Q: The target is glucan 1,6-alpha-glucosidase from Lacticaseibacillus paracasei subsp. paracasei, possibly just one domain of it: MNVEAALAAPESVFYTYQQLIALRHEHDIVVHGAFTLLATVPGVMAYYRTLGTARWLVVANLTATIQPFHLPAPLKQVLITNLPGTPGETLAPYQTFAAVID

The starting design is an 83-residue minibinder: GSFEDFLEIAKIIREEGFSEDIAVFLGAAIKRALPGKPLTPKRVKKLKKLAKAIAKYADLEPPEEYKKFKEEFLDILREVLED

Structure prediction before any mutation:
């Protein structure tokens, strides 16, 4: 039930920040990776980060509705996500993830 | 709308020197925390304060004043989320 109004929002945001800083520390691609924006439907943002042979896909559905999104290649490893599972042909509302991609 | 508000939040974070990844993920997390709440000028000002606080501690490993940083982060964010 719903202790989560106070605990979920600010501490969840803080936890997301902690995860991102850890990724930045552990991976030069966050600092030095080349940025390539992908074509998507309005309300969805997707891009690659590329450094050497490493490539990351970052995807965010920034709407309150289900949006179409087709993975351009198989995911190798999910690095951070706000929802379990990998996307098929759609993104759930506010679904956001970063993953190593072929 | 929701997407335009996200873009403004992400811009605020990027202006403090953060990578696109941090701006996108943190912006999405903040936007999700603000359901149905407009991005007013007052809220924008508090978000700018949050972004500066984050930038102040971002290069610390581990943060030298982690407890103080966490308290500051949460206090400012609660102000952003109030209403």
């Amino acid at each position: 039930m719903n202790v989560e109004a106070a605990l979920a929002a600010p501490e969840s945001v803080f936890y997301t920040y902690q995860q991102l800083i850890a990724l930045r520390h552990e991976h030069d691609i966050v600092v030095h990776g080349a940025f390539t924006l992908l074509a998507t439907v309005p309300g969805v943002m997707a891009y690659y980060r590329t450094l050497g042979t490493a490539r990351w896909l970052v995807v965010a559905n920034l709407t309150a509705t289900i949006q179409p999104f087709h993975l351009p290649a198989p995911l190798k490893q999910v690095l951070i996500t706000n929802l379990p599972g990998t996307p098929g042909e759609t993104l759930a509302p506010y679904q956001t993830f970063a993953a190593v991609i072929d | 709308g929701s997407f335009e508000d996200f873009l403004e939040i992400a811009k605020i974070i990027r202006e403090e020197g953060f990578s696109e990844d941090i701006a996108v993920f943190l912006g999405a997390a903040i936007k999700r925390a603000l359901p149905g709440k407009p991005l007013t000028p007052k809220r924008v000002k508090k978000l700018k304060k949050l972004a500066k606080a984050i930038a102040k501690y971002a290069d610390l490993e581990p943060p030298e004043e982690y407890k103080k940083f966490k308290e500051e982060f949460l206090d400012i964010l609660r102000e952003v989320l109030e209403d």

Where do they meet?

A: The binder's second helix lies against target strands and neighbouring helical residues, with binder Phe25 among target Leu20, Ile80 and Phe97. Its fourth helix covers target Pro10, Val13, Phe14 and Tyr17. All structures and outcomes here are computed rather than measured, so real binding may differ.

Q: In the first trial, is a binder with aspartate in place of Glu61 going to bind worse?

A: No, the prediction is about equal, so the starting sequence remains the working design. The loop glutamate hydrogen-bonds to target His25, while the shorter aspartate has no lasting contact, suggesting that this bond contributes little.

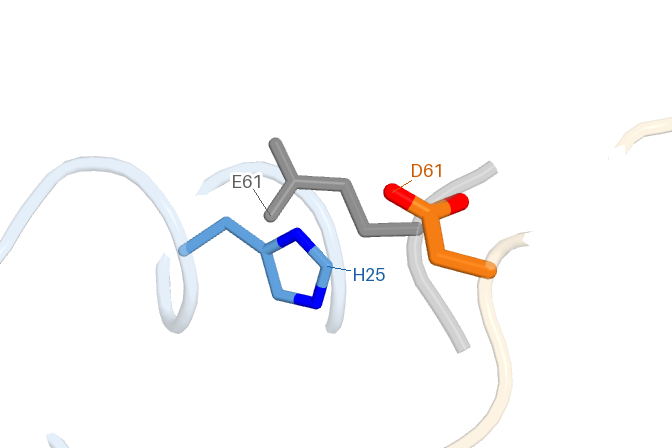
Aspartate (orange) in place of binder Glu61 (gray), with target His25 in blue. In every panel, a dashed line is a polar contact in that particular model; the discussion ignores those that don't recur across predictions.

Q: Does methionine in place of Phe73 strengthen or weaken the complex?

A: It is predicted to weaken it, so phenylalanine stays. Both reach from the fourth helix to target Val13, Phe14 and Tyr17, but a flat, rigid ring probably fits this aromatic patch better than a flexible chain.

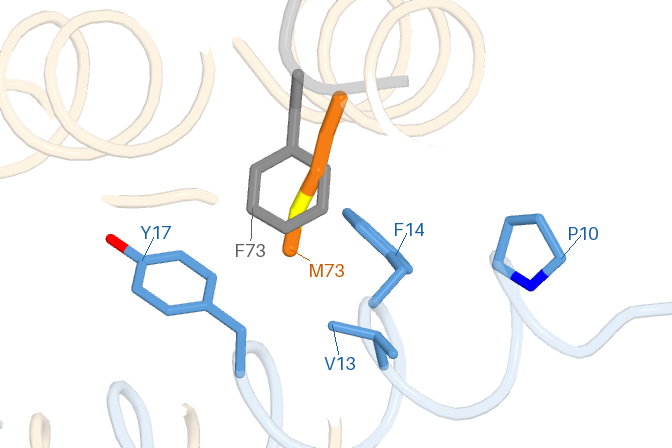
Methionine in place of binder Phe73, with target Val13, Phe14 and Tyr17.

Q: Can phenylalanine in place of Leu81 be regarded as beneficial?

A: No, it is inconsequential in the model and is not kept. At the end of the fourth helix, leucine already covers target Pro10. The ring also reaches target Ala9, to no evident advantage.

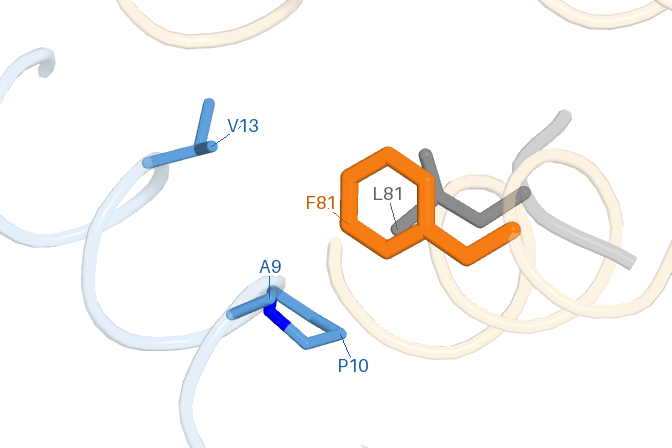
Phenylalanine in place of binder Leu81, with target Ala9, Pro10 and Val13.

Q: True or false: glutamine in place of Ile22 would favor binding.

A: False; it is expected to disfavor binding, and isoleucine remains. Either residue on the second helix only grazes target Leu20, Ile21 and Arg24, so those contacts explain little. A polar amide may be poorly suited beside the two hydrophobic side chains.

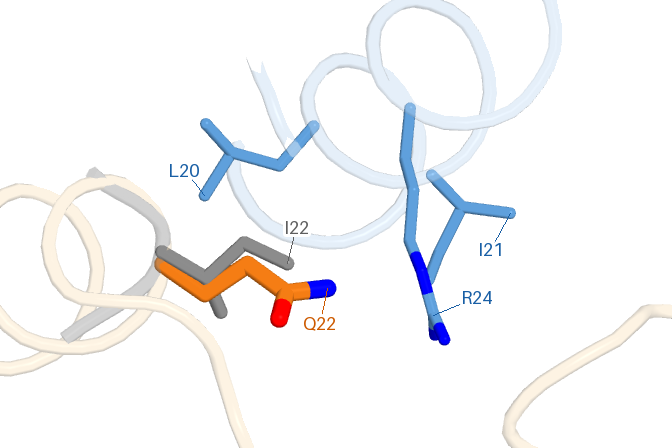
Glutamine in place of binder Ile22, with target Leu20, Ile21 and Arg24.

Q: With serine in place of Leu74, would the binder lose grip?

A: Yes, its predicted grip loosens, so the change is dropped. Leucine on the fourth helix rests against target Pro10 and Glu11, whereas the small, polar serine holds neither. Binder Phe73 also loses target Tyr17, and binder Arg78 loses target Pro10, so leucine may help seat this helix.

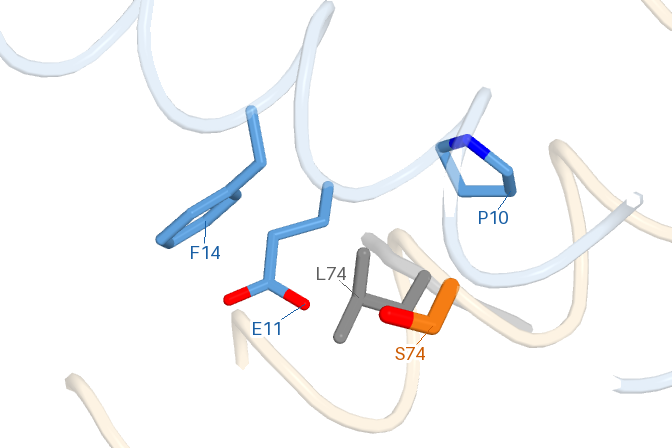
Serine in place of binder Leu74, with target Pro10, Glu11 and Phe14.

Q: Does methionine in place of Ala28 improve complementarity at the interface?

A: Yes, modelled binding improves, and Met28 enters the working design. Alanine on the second helix scarcely reaches target Leu62 and Thr96, while methionine settles against target Leu62 and Tyr94. The longer nonpolar chain probably fills spare room, outweighing the loss of binder Ser2's hydrogen bond to the target Leu62 backbone and binder Val24's packing against target Met45.

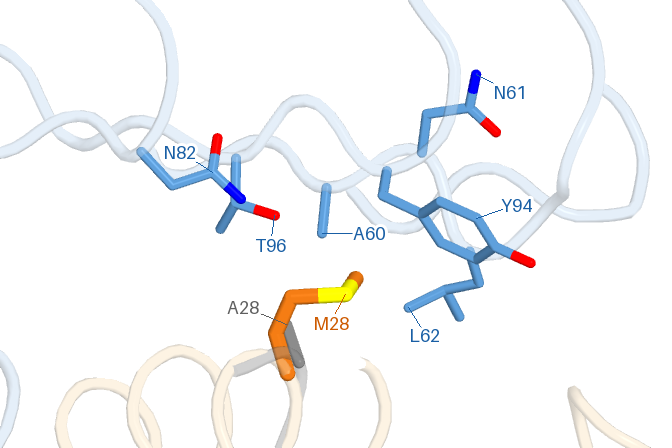
Methionine in place of binder Ala28, with target Leu62, Tyr94 and Thr96.

Q: Is the variant with isoleucine in place of Lys70 going to bind worse than that working design?

A: Yes, far worse by prediction, so lysine stays. It lies against target Phe14 from the fourth helix. The variant cannot be placed reliably on the target, leaving no new contacts to interpret. Possibly a branched, nonpolar residue cannot mimic lysine, which can lay its chain along a ring while keeping its charge in water.

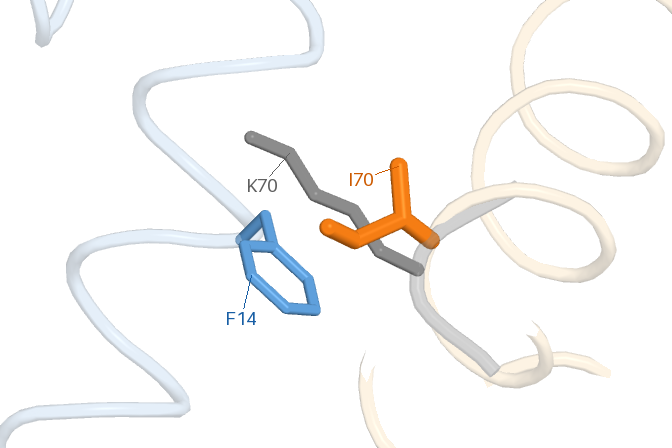
Isoleucine in place of binder Lys70, laid onto the earlier design's pose, with target Phe14.

Q: Does tryptophan in place of Phe73 make the complex stronger or weaker?

A: Much weaker in the model, and it is not kept. Tryptophan meets the same target Val13, Phe14 and Tyr17, so the contacts do not explain the drop. Its larger double ring may fit the space badly.

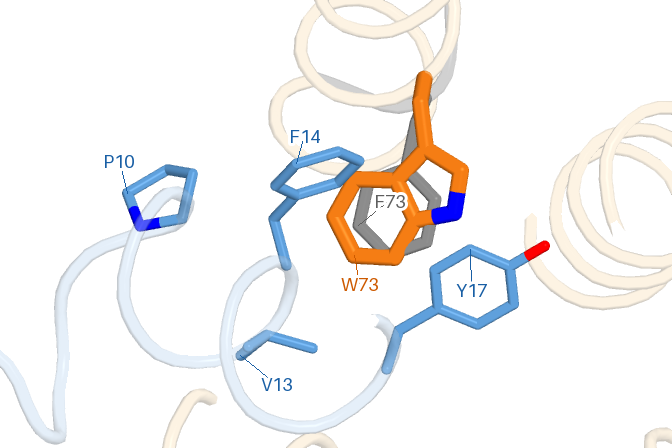
Tryptophan in place of binder Phe73, with target Val13, Phe14 and Tyr17.

Q: Is proline in place of Glu61 beneficial for engaging the target?

A: Yes, it is predicted to help, and Pro61 joins Met28 in the working design. By this stage the glutamate has no persistent target contact, and proline makes none either. The gain may be indirect, with proline's restricted backbone steadying the loop.

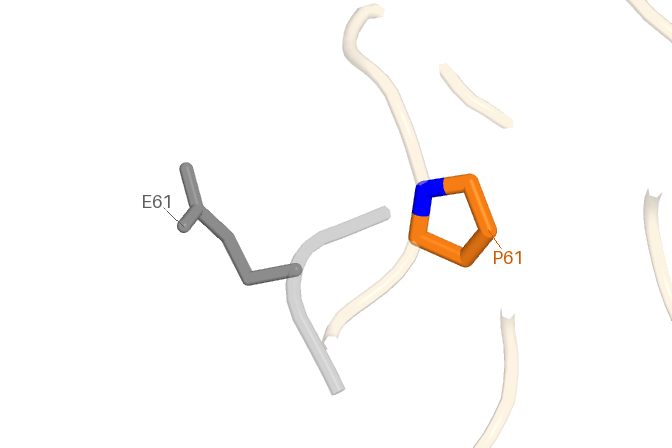
Proline in place of binder Glu61, with the old binder laid onto the new pose and no target residue close enough to draw.

Q: True or false: relative to this working design, glutamate in place of Asp21 would favor binding.

A: False; computed binding is essentially unaffected, so aspartate remains. From the second helix, either acid hydrogen-bonds to target Tyr47 and forms a salt bridge with target Arg49. The site seems to accept both lengths.

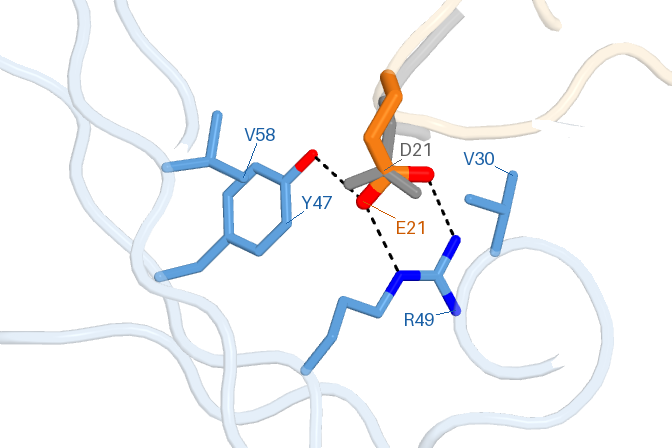
Glutamate in place of binder Asp21, with target Tyr47 and Arg49.

Q: Would tyrosine in place of Phe73 loosen the binder's grip?

A: Yes, the expected grip is far looser, and phenylalanine stays. Tyrosine keeps target Val13 and Phe14 and adds a hydrogen bond to the latter's backbone, but loses target Tyr17. Accommodating a polar hydroxyl may shift the ring and cost more than the bond returns.

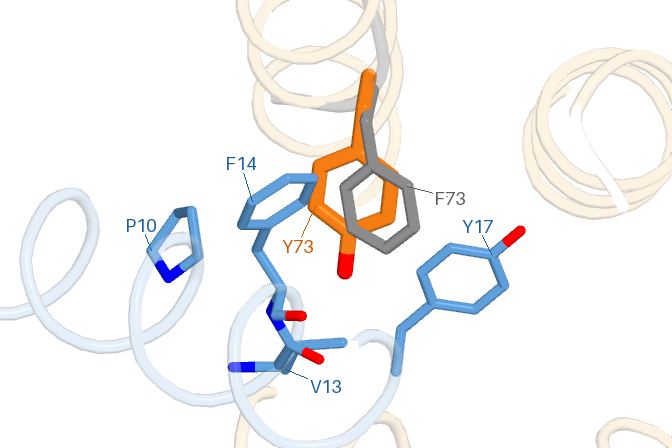
Tyrosine in place of binder Phe73, with target Val13, Phe14 and Tyr17.

Q: Does methionine in place of Leu26 improve the fit?

A: No, predicted binding is about the same, so leucine is retained. Leucine on the second helix touches target Tyr17, and methionine adds target Thr16 and Leu20. Its greater flexibility may offset the wider reach.

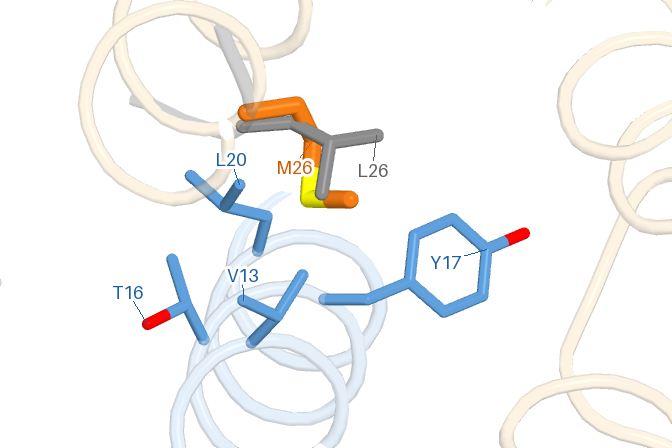
Methionine in place of binder Leu26, with target Thr16, Tyr17 and Leu20.

Q: Will lysine in place of Pro41 make binding worse?

A: No, the two are modelled as about equal, and proline stays. Neither residue at this third-helix position engages the target consistently, which probably explains the indifference.

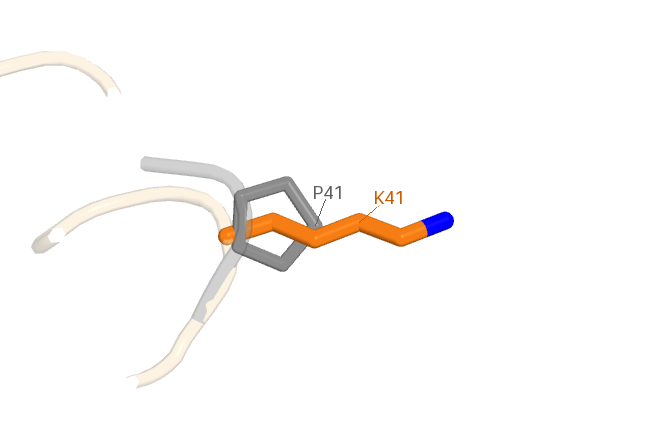
Lysine in place of binder Pro41, with no target residue near enough to show.

Q: Does methionine in place of Ile54 strengthen or weaken the complex?

A: Neither, according to the prediction, so isoleucine remains. Both lean on target Tyr17 from the third helix, and either nonpolar shape appears adequate.

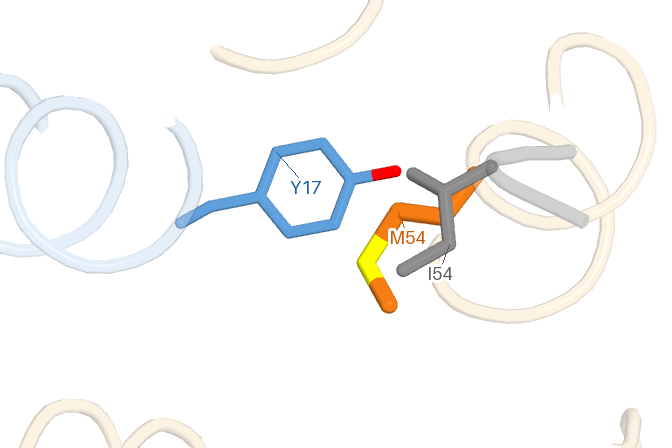
Methionine in place of binder Ile54, with target Tyr17.

Q: Can phenylalanine in place of Leu60 be counted as a benefit?

A: No, it makes little computed difference and is not adopted. The loop leucine touches target Ile21, and the ring extends to target Tyr17 and Gln18 as well. The contacts do not reveal why that brings no gain.

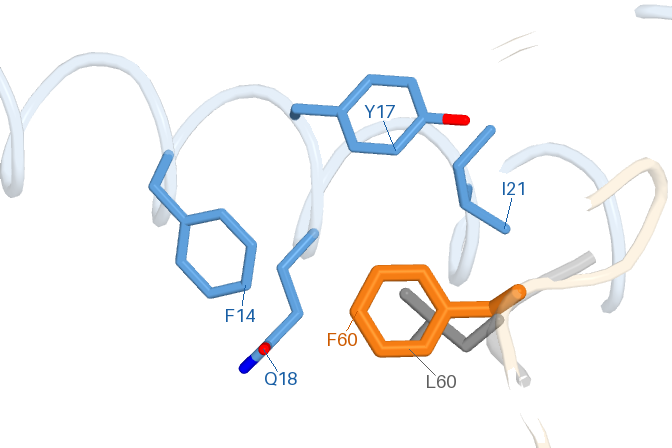
Phenylalanine in place of binder Leu60, with target Tyr17, Gln18 and Ile21.

Q: True or false: isoleucine in place of Val24 would favor binding.

A: False; binding is expected to stay much the same, and valine is kept. In the working design, this second-helix valine only brushes the target strands. Isoleucine's extra carbon brings it against target Met45 and Tyr47, apparently too small an addition to matter.

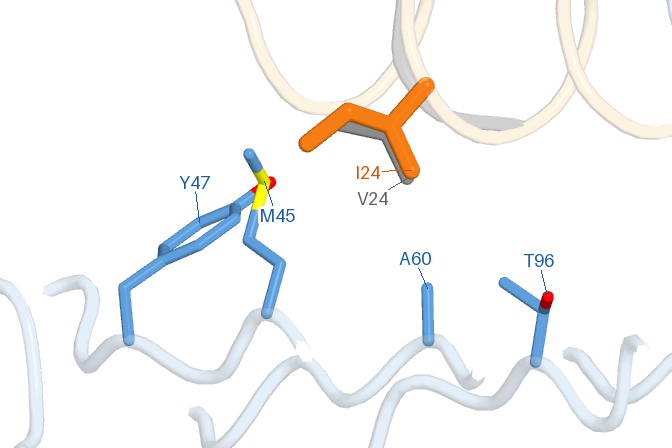
Isoleucine in place of binder Val24, with target Met45, Tyr47, Ala60 and Thr96.

Q: Which design comes out best overall?

A: The one with methionine in place of Ala28 and proline in place of Glu61, predicted to bind far better than the start: GSFEDFLEIAKIIREEGFSEDIAVFLGMAIKRALPGKPLTPKRVKKLKKLAKAIAKYADLPPPEEYKKFKEEFLDILREVLED

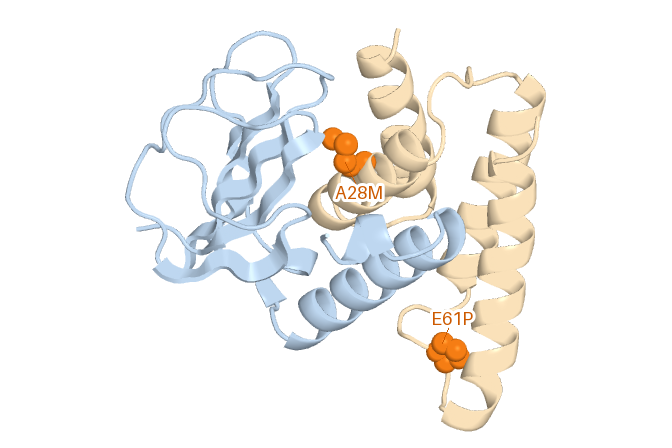
The whole final complex, with the target pale blue, the binder pale orange, and binder Met28 and Pro61 as orange spheres.

Q: What does this target want from a binder?

A: The predictions favor two closely fitted, largely nonpolar helix faces. On the binder's second helix, Phe25 sits among hydrophobic target residues, Met28 supplies a long nonpolar chain for target Leu62 and Tyr94, and either acid at position 21 pairs with target Arg49. On the fourth, they favor Phe73 against target Val13, Phe14 and Tyr17, Leu74 over target Pro10, and Lys70 along target Phe14. Proline is preferred at binder loop position 61, perhaps for its stiffness.

The binder changes to avoid, by these predictions, are polar glutamine at 22, small serine at 74, isoleucine at 70, and methionine or especially tryptophan or tyrosine at 73. Longer or bulkier side chains at 24, 26, 60 and 81 are tolerated but bring no expected gain, so shape and polarity appear to matter more than simply touching more of the target.